Fitting a nanobody to a DUF5655 domain-containing protein

A leucine sits near the end of a helix, one turn beyond a pair of glycines, in our target, a DUF5655 domain-containing protein from Eubacteriales. The binder is a nanobody (VHH). All structures here, and all verdicts on whether binding rises, falls or holds, come from computation rather than measurement.

Target: MDETQTLALLAFFDGRPEEAALARALLGGILLALPETQVQVQKTQITLKHRHVFAALSLPRRSRDRKDHKLTLTLGLAHRLDSPRVDIATEPYPGRWTHHLLVSTPEDLDGQLLAWLQEAYAFAQSKR

Starting nanobody: EVQLVESGGGLVQAGGSLRLSCVASGITVSTAGLAWYRQPPGNERDWVATILDDFTNYADSVKGRFTVSRDNAKNTLYLQMNSLEPEDTATYYCWDSRSEIWGQGTLVTVSS

Computed backbone of the complex, before any changes:
């Protein structure tokens, strides 16, 4: 991430140093794995784009998860993931599944999660 | 203190093979997010390959020719390079994502 993006990330997490550190570690690992990813810090989420948005980081919806300094990782696939790691899965359009996962530590970005992110990344590139 | 030491570079003819090694200290290779980069003469460093846990990924230019792997007992990262082309000529670096430490690099020259 460049300096401007880093400053935007820190501003996004103003007053939330644990969340900022976790997001930086996660984005670092994702950019290591998928270097052509475009990161954009928006008002309520940090989007990850490869032609189209394939994933996003945001603050969790539930108060308990925010108090635990967790983040929500959202990723889009052409199919539903059948895993206890998935907090919420919805199908807003036929063949387009949105998954929300809670992430607590940098080590949560393991081989399984990276494989799902790589699949989401390839799916985003293939969309019209 | 994190240290990464690359070796195995040299001169090879097009179509040949080389294996690069990156011996690590101060980190555990089995759990680290590690990458290979290369810097062609007069150019920027380019990403080559990543290994993290059981995940691997490669730059399009090397897919099918290069394989990243590790030997946890030796705390060593490898890059197997096959079907080498003159465009693969570069100084190759290993990099640890957590510490952001680079190795010193090892030069690979591929002649036509």
């Amino acid at each position: 991430m460049d300096e401007t993006q880093t400053l935007a990330l820190l501003a996004f997490f103003d007053g939330r140093p644990e969340e900022a550190a976790l997001a930086r570690a996660l984005l670092g690992g994702i950019l290591l794995a998928l270097p052509e990813t475009q990161v954009q810090v928006q008002k309520t989420q940090i989007t990850l784009k490869h032609r189209h948005v394939f994933a996003a980081l945001s603050l969790p919806r539930r108060s308990r998860d925010r108090k635990d300094h967790k983040l929500t990782l959202t990723l889009g696939l052409a199919h539903r993931l059948d895993s206890p790691r998935v907090d919420i899965a919805t199908e807003p359009y036929p063949g387009r599944w949105t998954h929300h996962l809670l992430v607590s530590t940098p080590e949560d970005l393991d081989g399984q999660l990276l494989a799902w992110l790589q699949e989401a990344y390839a799916f985003a590139q293939s969309k019209r | 203190e994190v240290q990464l030491v690359e070796s195995g570079g040299g001169l090879v003819q097009a179509g040949g093979s080389l294996r690069l090694s990156c011996v690590a200290s101060g980190i555990t290779v089995s759990t680290a997010g590690l990458a290979w980069y290369r810097q062609p003469p007069g150019n920027e460093r380019d990403w080559v390959a990543t290994i993290l846990d059981d995940f691997t990924n490669y730059a399009d230019s090397v897919k099918g020719r290069f394989t990243v792997s590790r030997d946890n007992a030796k705390n060593t990262l490898y890059l197997q390079m096959n079907s080498l082309e003159p465009e693969d000529t570069a100084t190759y670096y290993c990099w640890d994502s957590r510490s952001e430490i680079w190795g010193q690099g090892t030069l690979v020259t591929v002649s036509s």

Residues are numbered sequentially along each chain, not by an antibody scheme. Every replacement is in the binder, and each mutant is made from and compared with the working design, the best so far. The starting nanobody has no reliably modelled position on the target.

1. If I introduce Thr50→Phe and Phe55→Leu in CDR2, does predicted binding go down? Result: Yes, it drops. One site gains an aromatic ring and the other loses one, but neither design docks convincingly, so contacts cannot explain the drop. Both replacements are discarded.

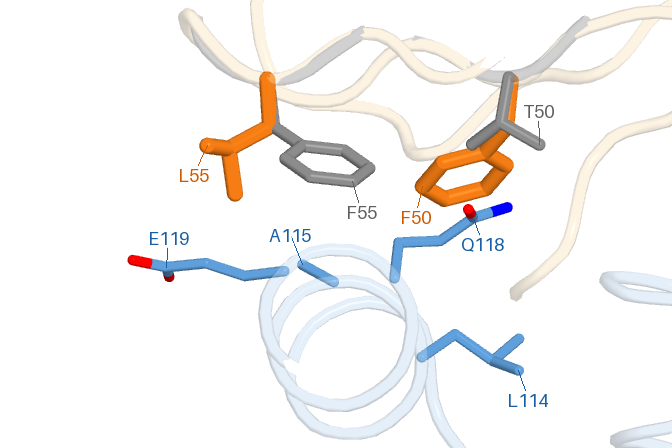
Thr50→Phe and Phe55→Leu with target Leu114, Ala115, Gln118 and Glu119, the old binder overlaid on the new pose; old side chains are gray, new ones orange and target residues blue. Only one of the repeated predictions is pictured each time, with dashes for its possible hydrogen bonds; some don't hold up in repeat predictions, and the text doesn't count them.

2. Does Leu52→Thr in CDR2 weaken the modelled interaction? Result: Yes, it weakens. Threonine is shorter and more polar, though without a dependable pose the cause stays open. Leu52 remains.

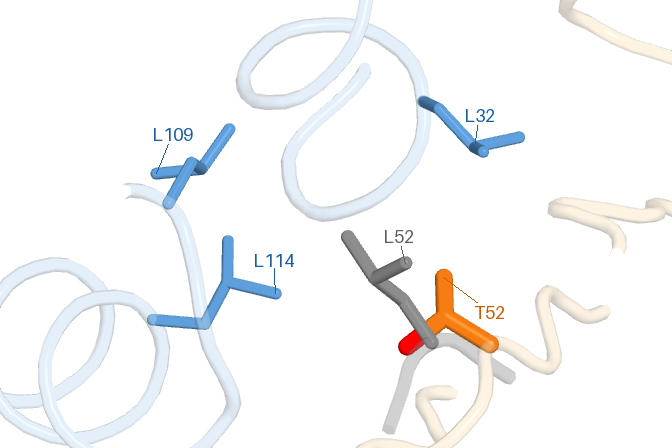
Leu52→Thr with target Leu32, Leu109 and Leu114.

3. What happens to predicted binding in the Phe55→Lys mutant? Result: It goes down. A flexible positive side chain replaces a hydrophobic ring, again with no trustworthy contacts to compare. Phe55 stays.

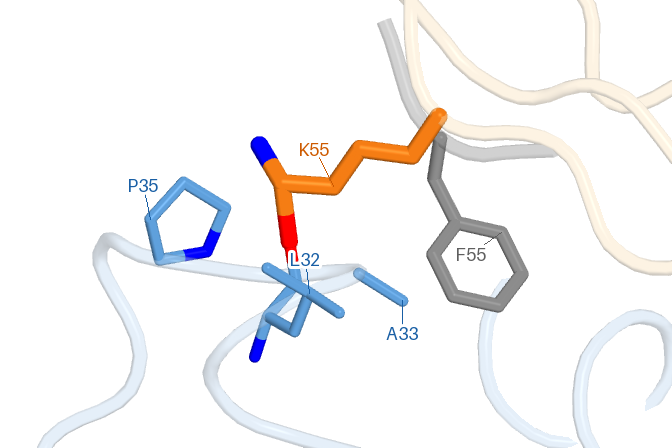
Phe55→Lys with target Leu32, Ala33 and Pro35, the old binder overlaid on the new pose.

4. If I combine Leu52→Phe and Phe55→Leu, does predicted binding go down? Result: Yes, it drops. Swapping these two hydrophobic side chains leaves the placement uncertain, and neither can be singled out. The working design is unchanged.

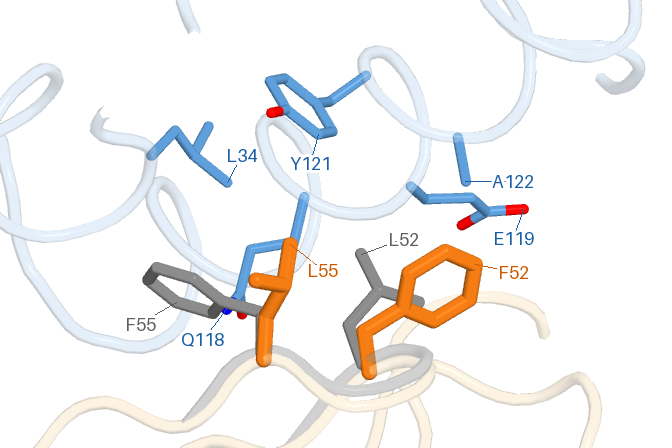
Leu52→Phe and Phe55→Leu with target Leu34, Gln118, Glu119 and Tyr121, the old binder overlaid on the new pose.

5. Does Asn57→Phe in CDR2 weaken the modelled interaction? Result: Yes, it weakens. The ring lacks the amide's hydrogen-bonding groups, but no reliable complex shows whether that matters. Asn57 is retained.

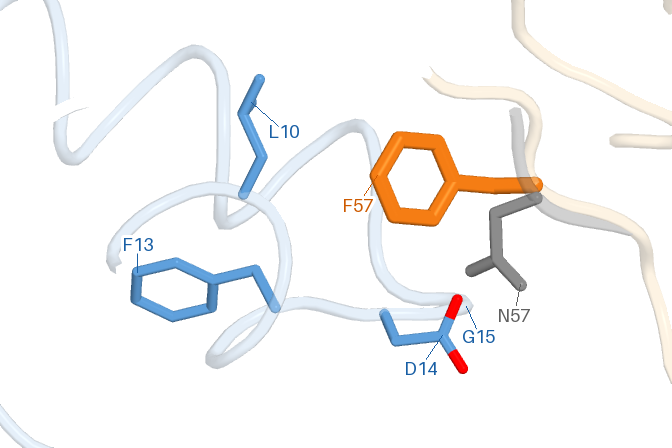
Asn57→Phe with target Leu10, Phe13, Asp14 and Gly15.

6. What happens to predicted binding in the CDR2 mutant Asp54→Ser? Result: It rises sharply. The nanobody now has a credible pose, with Ser54 just brushing target Gly111 and Gln112. Target Asp110 is nearby, so removing a negative charge plausibly eases repulsion. This becomes the working design.

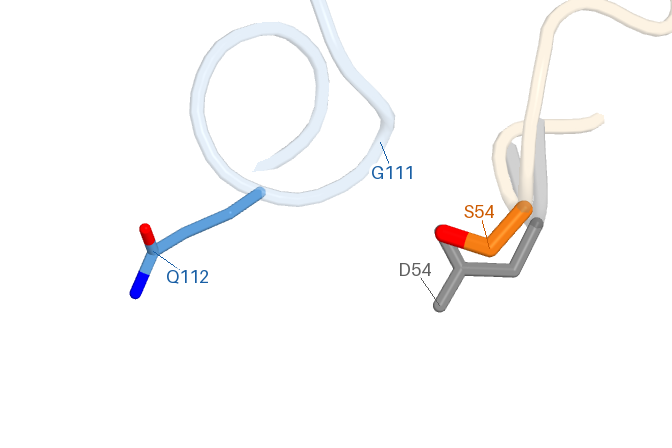
Asp54→Ser with target Gly111 and Gln112.

7. If I introduce Ser99→Asn in CDR3, does predicted binding go down? Result: No, it goes up. Neither side chain keeps steady contact with the target, but binder Ala35 now rests against target Leu32. The benefit may be indirect, through a shift in how the loops sit. Asn99 joins the working design.

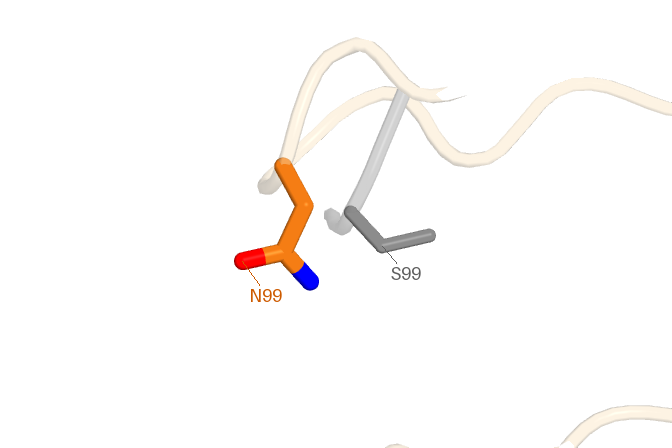
Ser99→Asn, with no target residue close enough to draw.

8. Do Asp53→Glu in CDR2 and Ser97→Arg in CDR3 weaken the modelled interaction? Result: Yes, severely, and the pose becomes unreliable. Asp53 lies against target Asp110 and Gly111, hydrogen-bonding to the Gly111 backbone, while Ser97 touches target Leu32. A longer acid could disturb that bond, and arginine may be a poor neighbour for leucine. This mutant cannot separate the two, and neither is kept.

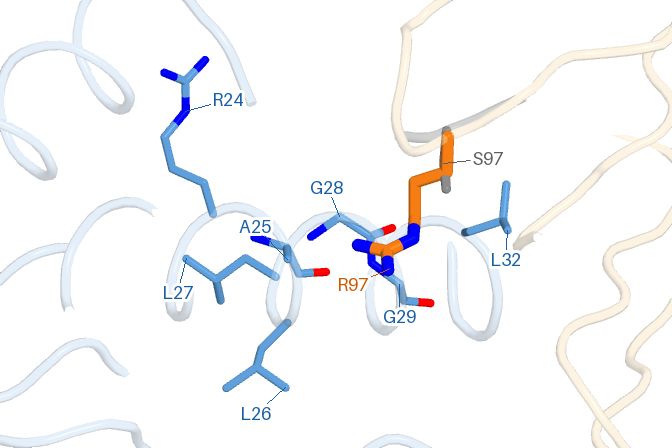
Ser97→Arg with target Arg24, Gly28, Gly29 and Leu32, the mutant overlaid on the earlier pose.

9. What happens to predicted binding with Leu52→Phe and Thr56→Ile in CDR2? Result: It falls steeply, and the docking is no longer dependable. Leu52 fits against target Gly29 and Leu114, whereas Thr56 has no lasting contact. A rigid ring may not fit the leucine's space, though isoleucine could also disturb the loop. Both are set aside.

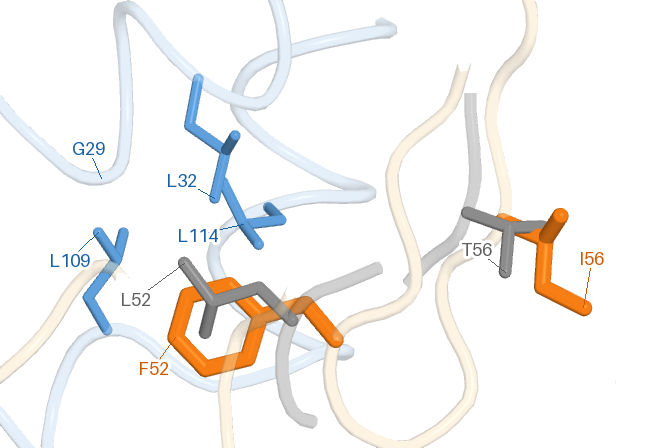
Leu52→Phe and Thr56→Ile with target Gly29, Leu32, Leu109 and Leu114.

10. If I introduce Gly33→Trp in CDR1 and Ser97→Tyr in CDR3, does predicted binding go down? Result: No, it goes up greatly. Gly33 only grazes target Leu32, but Trp33 spans target Ala25, Gly29, Pro106 and Leu109. Tyr97 keeps serine's contact with Leu32 and adds target Gly28. Glycines leave a helix face open to flat rings, which probably suits both replacements. They enter the working design together.

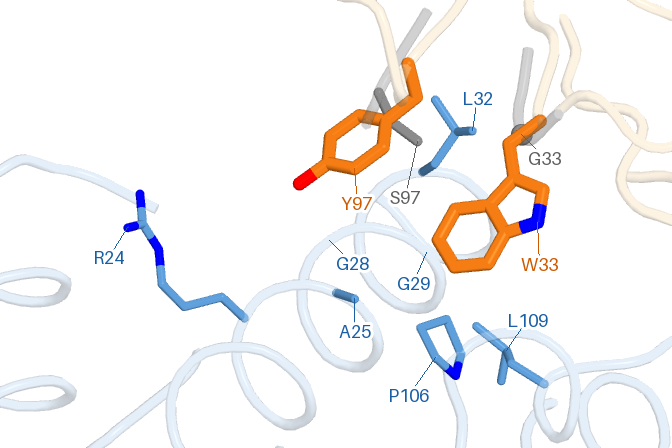
Gly33→Trp and Ser97→Tyr with target Ala25, Gly28, Gly29, Leu32, Pro106 and Leu109.

11. Do Ser54→Tyr and Tyr97→Ile weaken the modelled interaction? Result: Yes, greatly, leaving no convincing pose. Ser54 skims target Gly111, where tyrosine may be too bulky, and branched isoleucine may cover target Gly28 and Leu32 less well than the Tyr97 ring. Either could be responsible, and both are dropped.

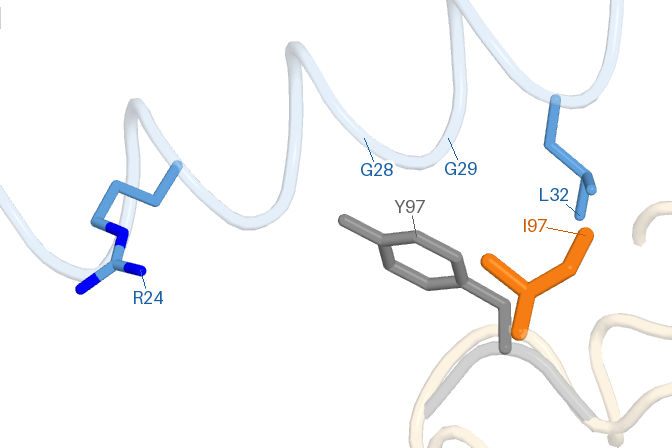
Tyr97→Ile with target Arg24, Gly28, Gly29 and Leu32, the mutant overlaid on the earlier pose.

12. What happens to predicted binding in the Leu52→Lys mutant? Result: It drops sharply. Leu52 nestles against target Leu109 and Leu114, while lysine keeps only Leu114. Binder Trp33 trades target Ala25 and Pro106 for Leu32 and Leu114, and binder Ala35 loses Leu32. A new hydrogen bond from binder Asn57 to target Gln118 does not compensate. This hydrophobic spot seems to suit leucine's shape and lack of charge, so Leu52 stays.

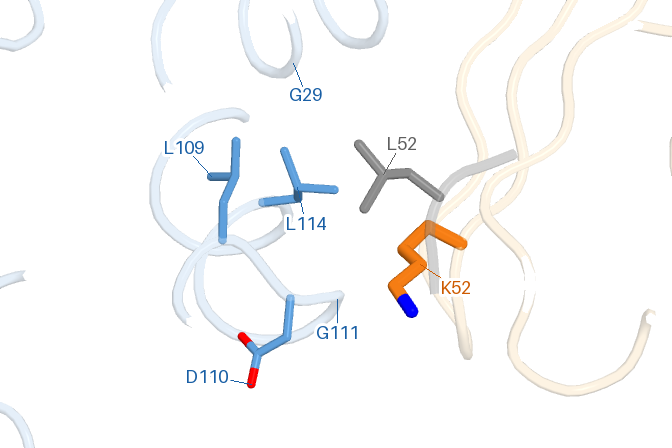
Leu52→Lys with target Gly29, Leu109, Asp110 and Leu114.

13. If I introduce Leu34→Val in CDR1 and Ser54→His in CDR2, does predicted binding go down? Result: Yes, by a wide margin, and the placement turns uncertain. Binder Leu34 and Ser54 only lightly touch target Leu32 and Gly111, respectively, so direct contacts explain little. Histidine might crowd the target, or valine might alter the nanobody's own packing. Neither is adopted.

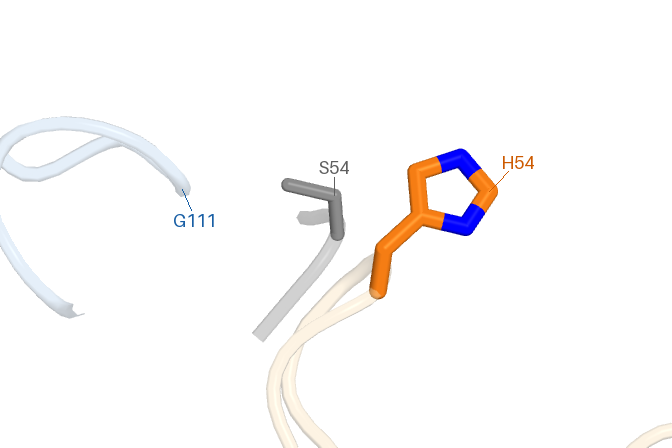
Ser54→His with target Gly111.

14. Does Phe55→Glu weaken the modelled interaction? Result: Yes, drastically, and no reliable pose remains. Phe55 covers target Ala33, Leu114 and Gln118, a largely nonpolar surface where burying a carboxylate is probably costly. The earlier lysine result also fits a preference for a hydrophobic ring. Phe55 is retained.

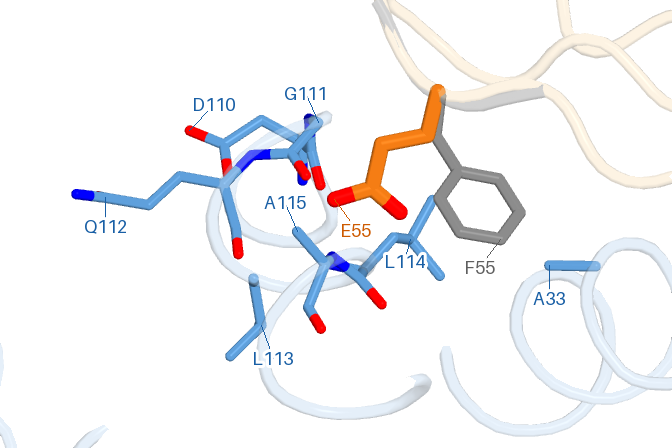
Phe55→Glu with target Ala33, Asp110, Leu114 and Ala115, the mutant overlaid on the earlier pose.

15. What happens to predicted binding in the Trp33→Phe mutant? Result: It stays about the same. The smaller ring keeps target Gly29 and exchanges Ala25, Pro106 and Leu109 for Leu32 and Leu114. Binder Tyr37 gains contact with target Leu32, and binder Trp47 hydrogen-bonds to its backbone. Binder Leu52 moves from target Leu109 to Asp110, which binder Asp53 leaves. These shifts apparently balance, and the working design keeps Trp33.

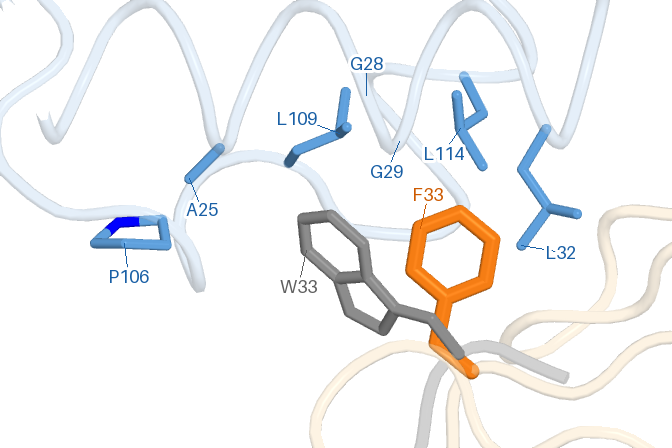
Trp33→Phe with target Ala25, Gly29, Leu32, Pro106, Leu109 and Leu114.

16. If I introduce Trp33→Ser, does predicted binding go down? Result: Yes, it drops steeply. Serine gives up the ring's broad coverage and merely brushes target Leu32. Binder Ala35 loses Leu32 and binder Arg98 loses its salt bridge to target Glu107, although binder Asn57 gains a hydrogen bond to target Gln118. Since phenylalanine is tolerated, aromatic bulk seems to be what counts. Trp33 remains.

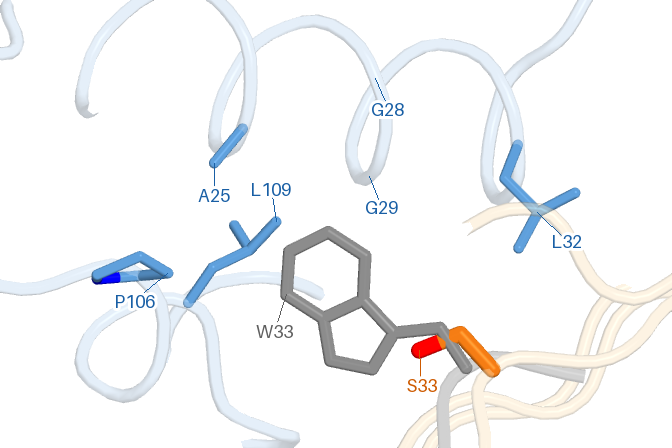
Trp33→Ser with target Ala25, Gly29, Leu32, Pro106 and Leu109.

17. Does Asp53→Glu on its own weaken the modelled interaction? Result: Yes, greatly. Glutamate still touches target Asp110 but loses the contact and backbone hydrogen bond with Gly111. Binder Trp33 also loses target Pro106, and binder Leu52 loses target Leu109. Aspartate's shorter reach appears to fit here despite the like charge of Asp110, and it is kept.

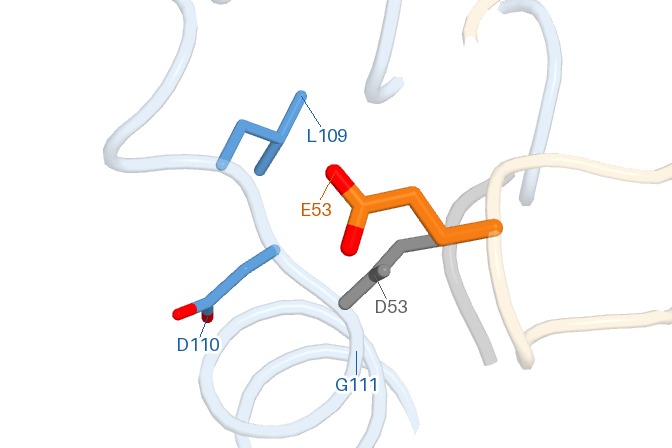
Asp53→Glu with target Leu109, Asp110 and Gly111.

The best design overall is mutant 10, carrying Gly33→Trp, Asp54→Ser, Ser97→Tyr and Ser99→Asn. It is predicted to bind far better than the starting nanobody, with a confidently modelled interface.

Final nanobody: EVQLVESGGGLVQAGGSLRLSCVASGITVSTAWLAWYRQPPGNERDWVATILDSFTNYADSVKGRFTVSRDNAKNTLYLQMNSLEPEDTATYYCWDYRNEIWGQGTLVTVSS

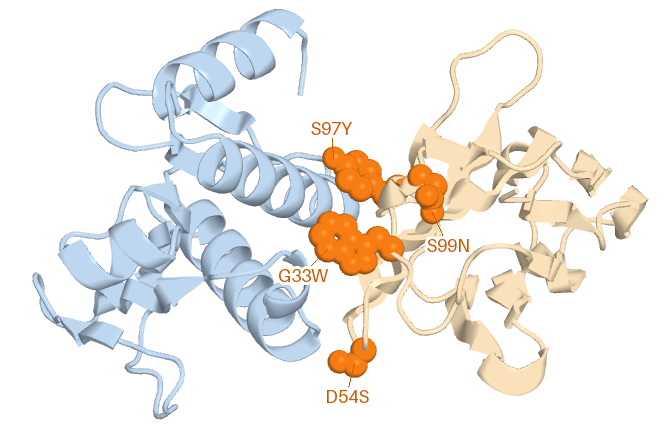
The whole final complex, with the target pale blue, the binder pale orange and side chains that differ from the start as orange spheres.

What does this target want from a binder? The predictions favor nonpolar cover around target Leu32 and the neighbouring glycines, supplied by binder Ala35, Thr50, Trp95 and Tyr97, with Trp47 against target Pro35. They favor an aromatic ring at binder position 33, tryptophan or phenylalanine, over target Gly29, along with Leu52 against target Leu109 and Leu114 and Phe55 across target Ala33, Leu114 and Gln118.

Polar contacts complete the modelled interface. Binder Thr50, Asp53 and Asn57 hydrogen-bond to the backbones of target Leu32, Gly111 and Ala33, respectively, and binder Arg98 pairs with target Glu107. Small, neutral serine is favored at binder position 54, and asparagine at 99, probably indirectly.

The predictions argue against a small side chain at binder position 33, charge at 52 or 55, threonine at 52, glutamate at 53, aspartate at 54 and phenylalanine at 57. Rings at 52 or 54, and arginine or isoleucine at 97, are also suspect, though they appear only alongside other replacements.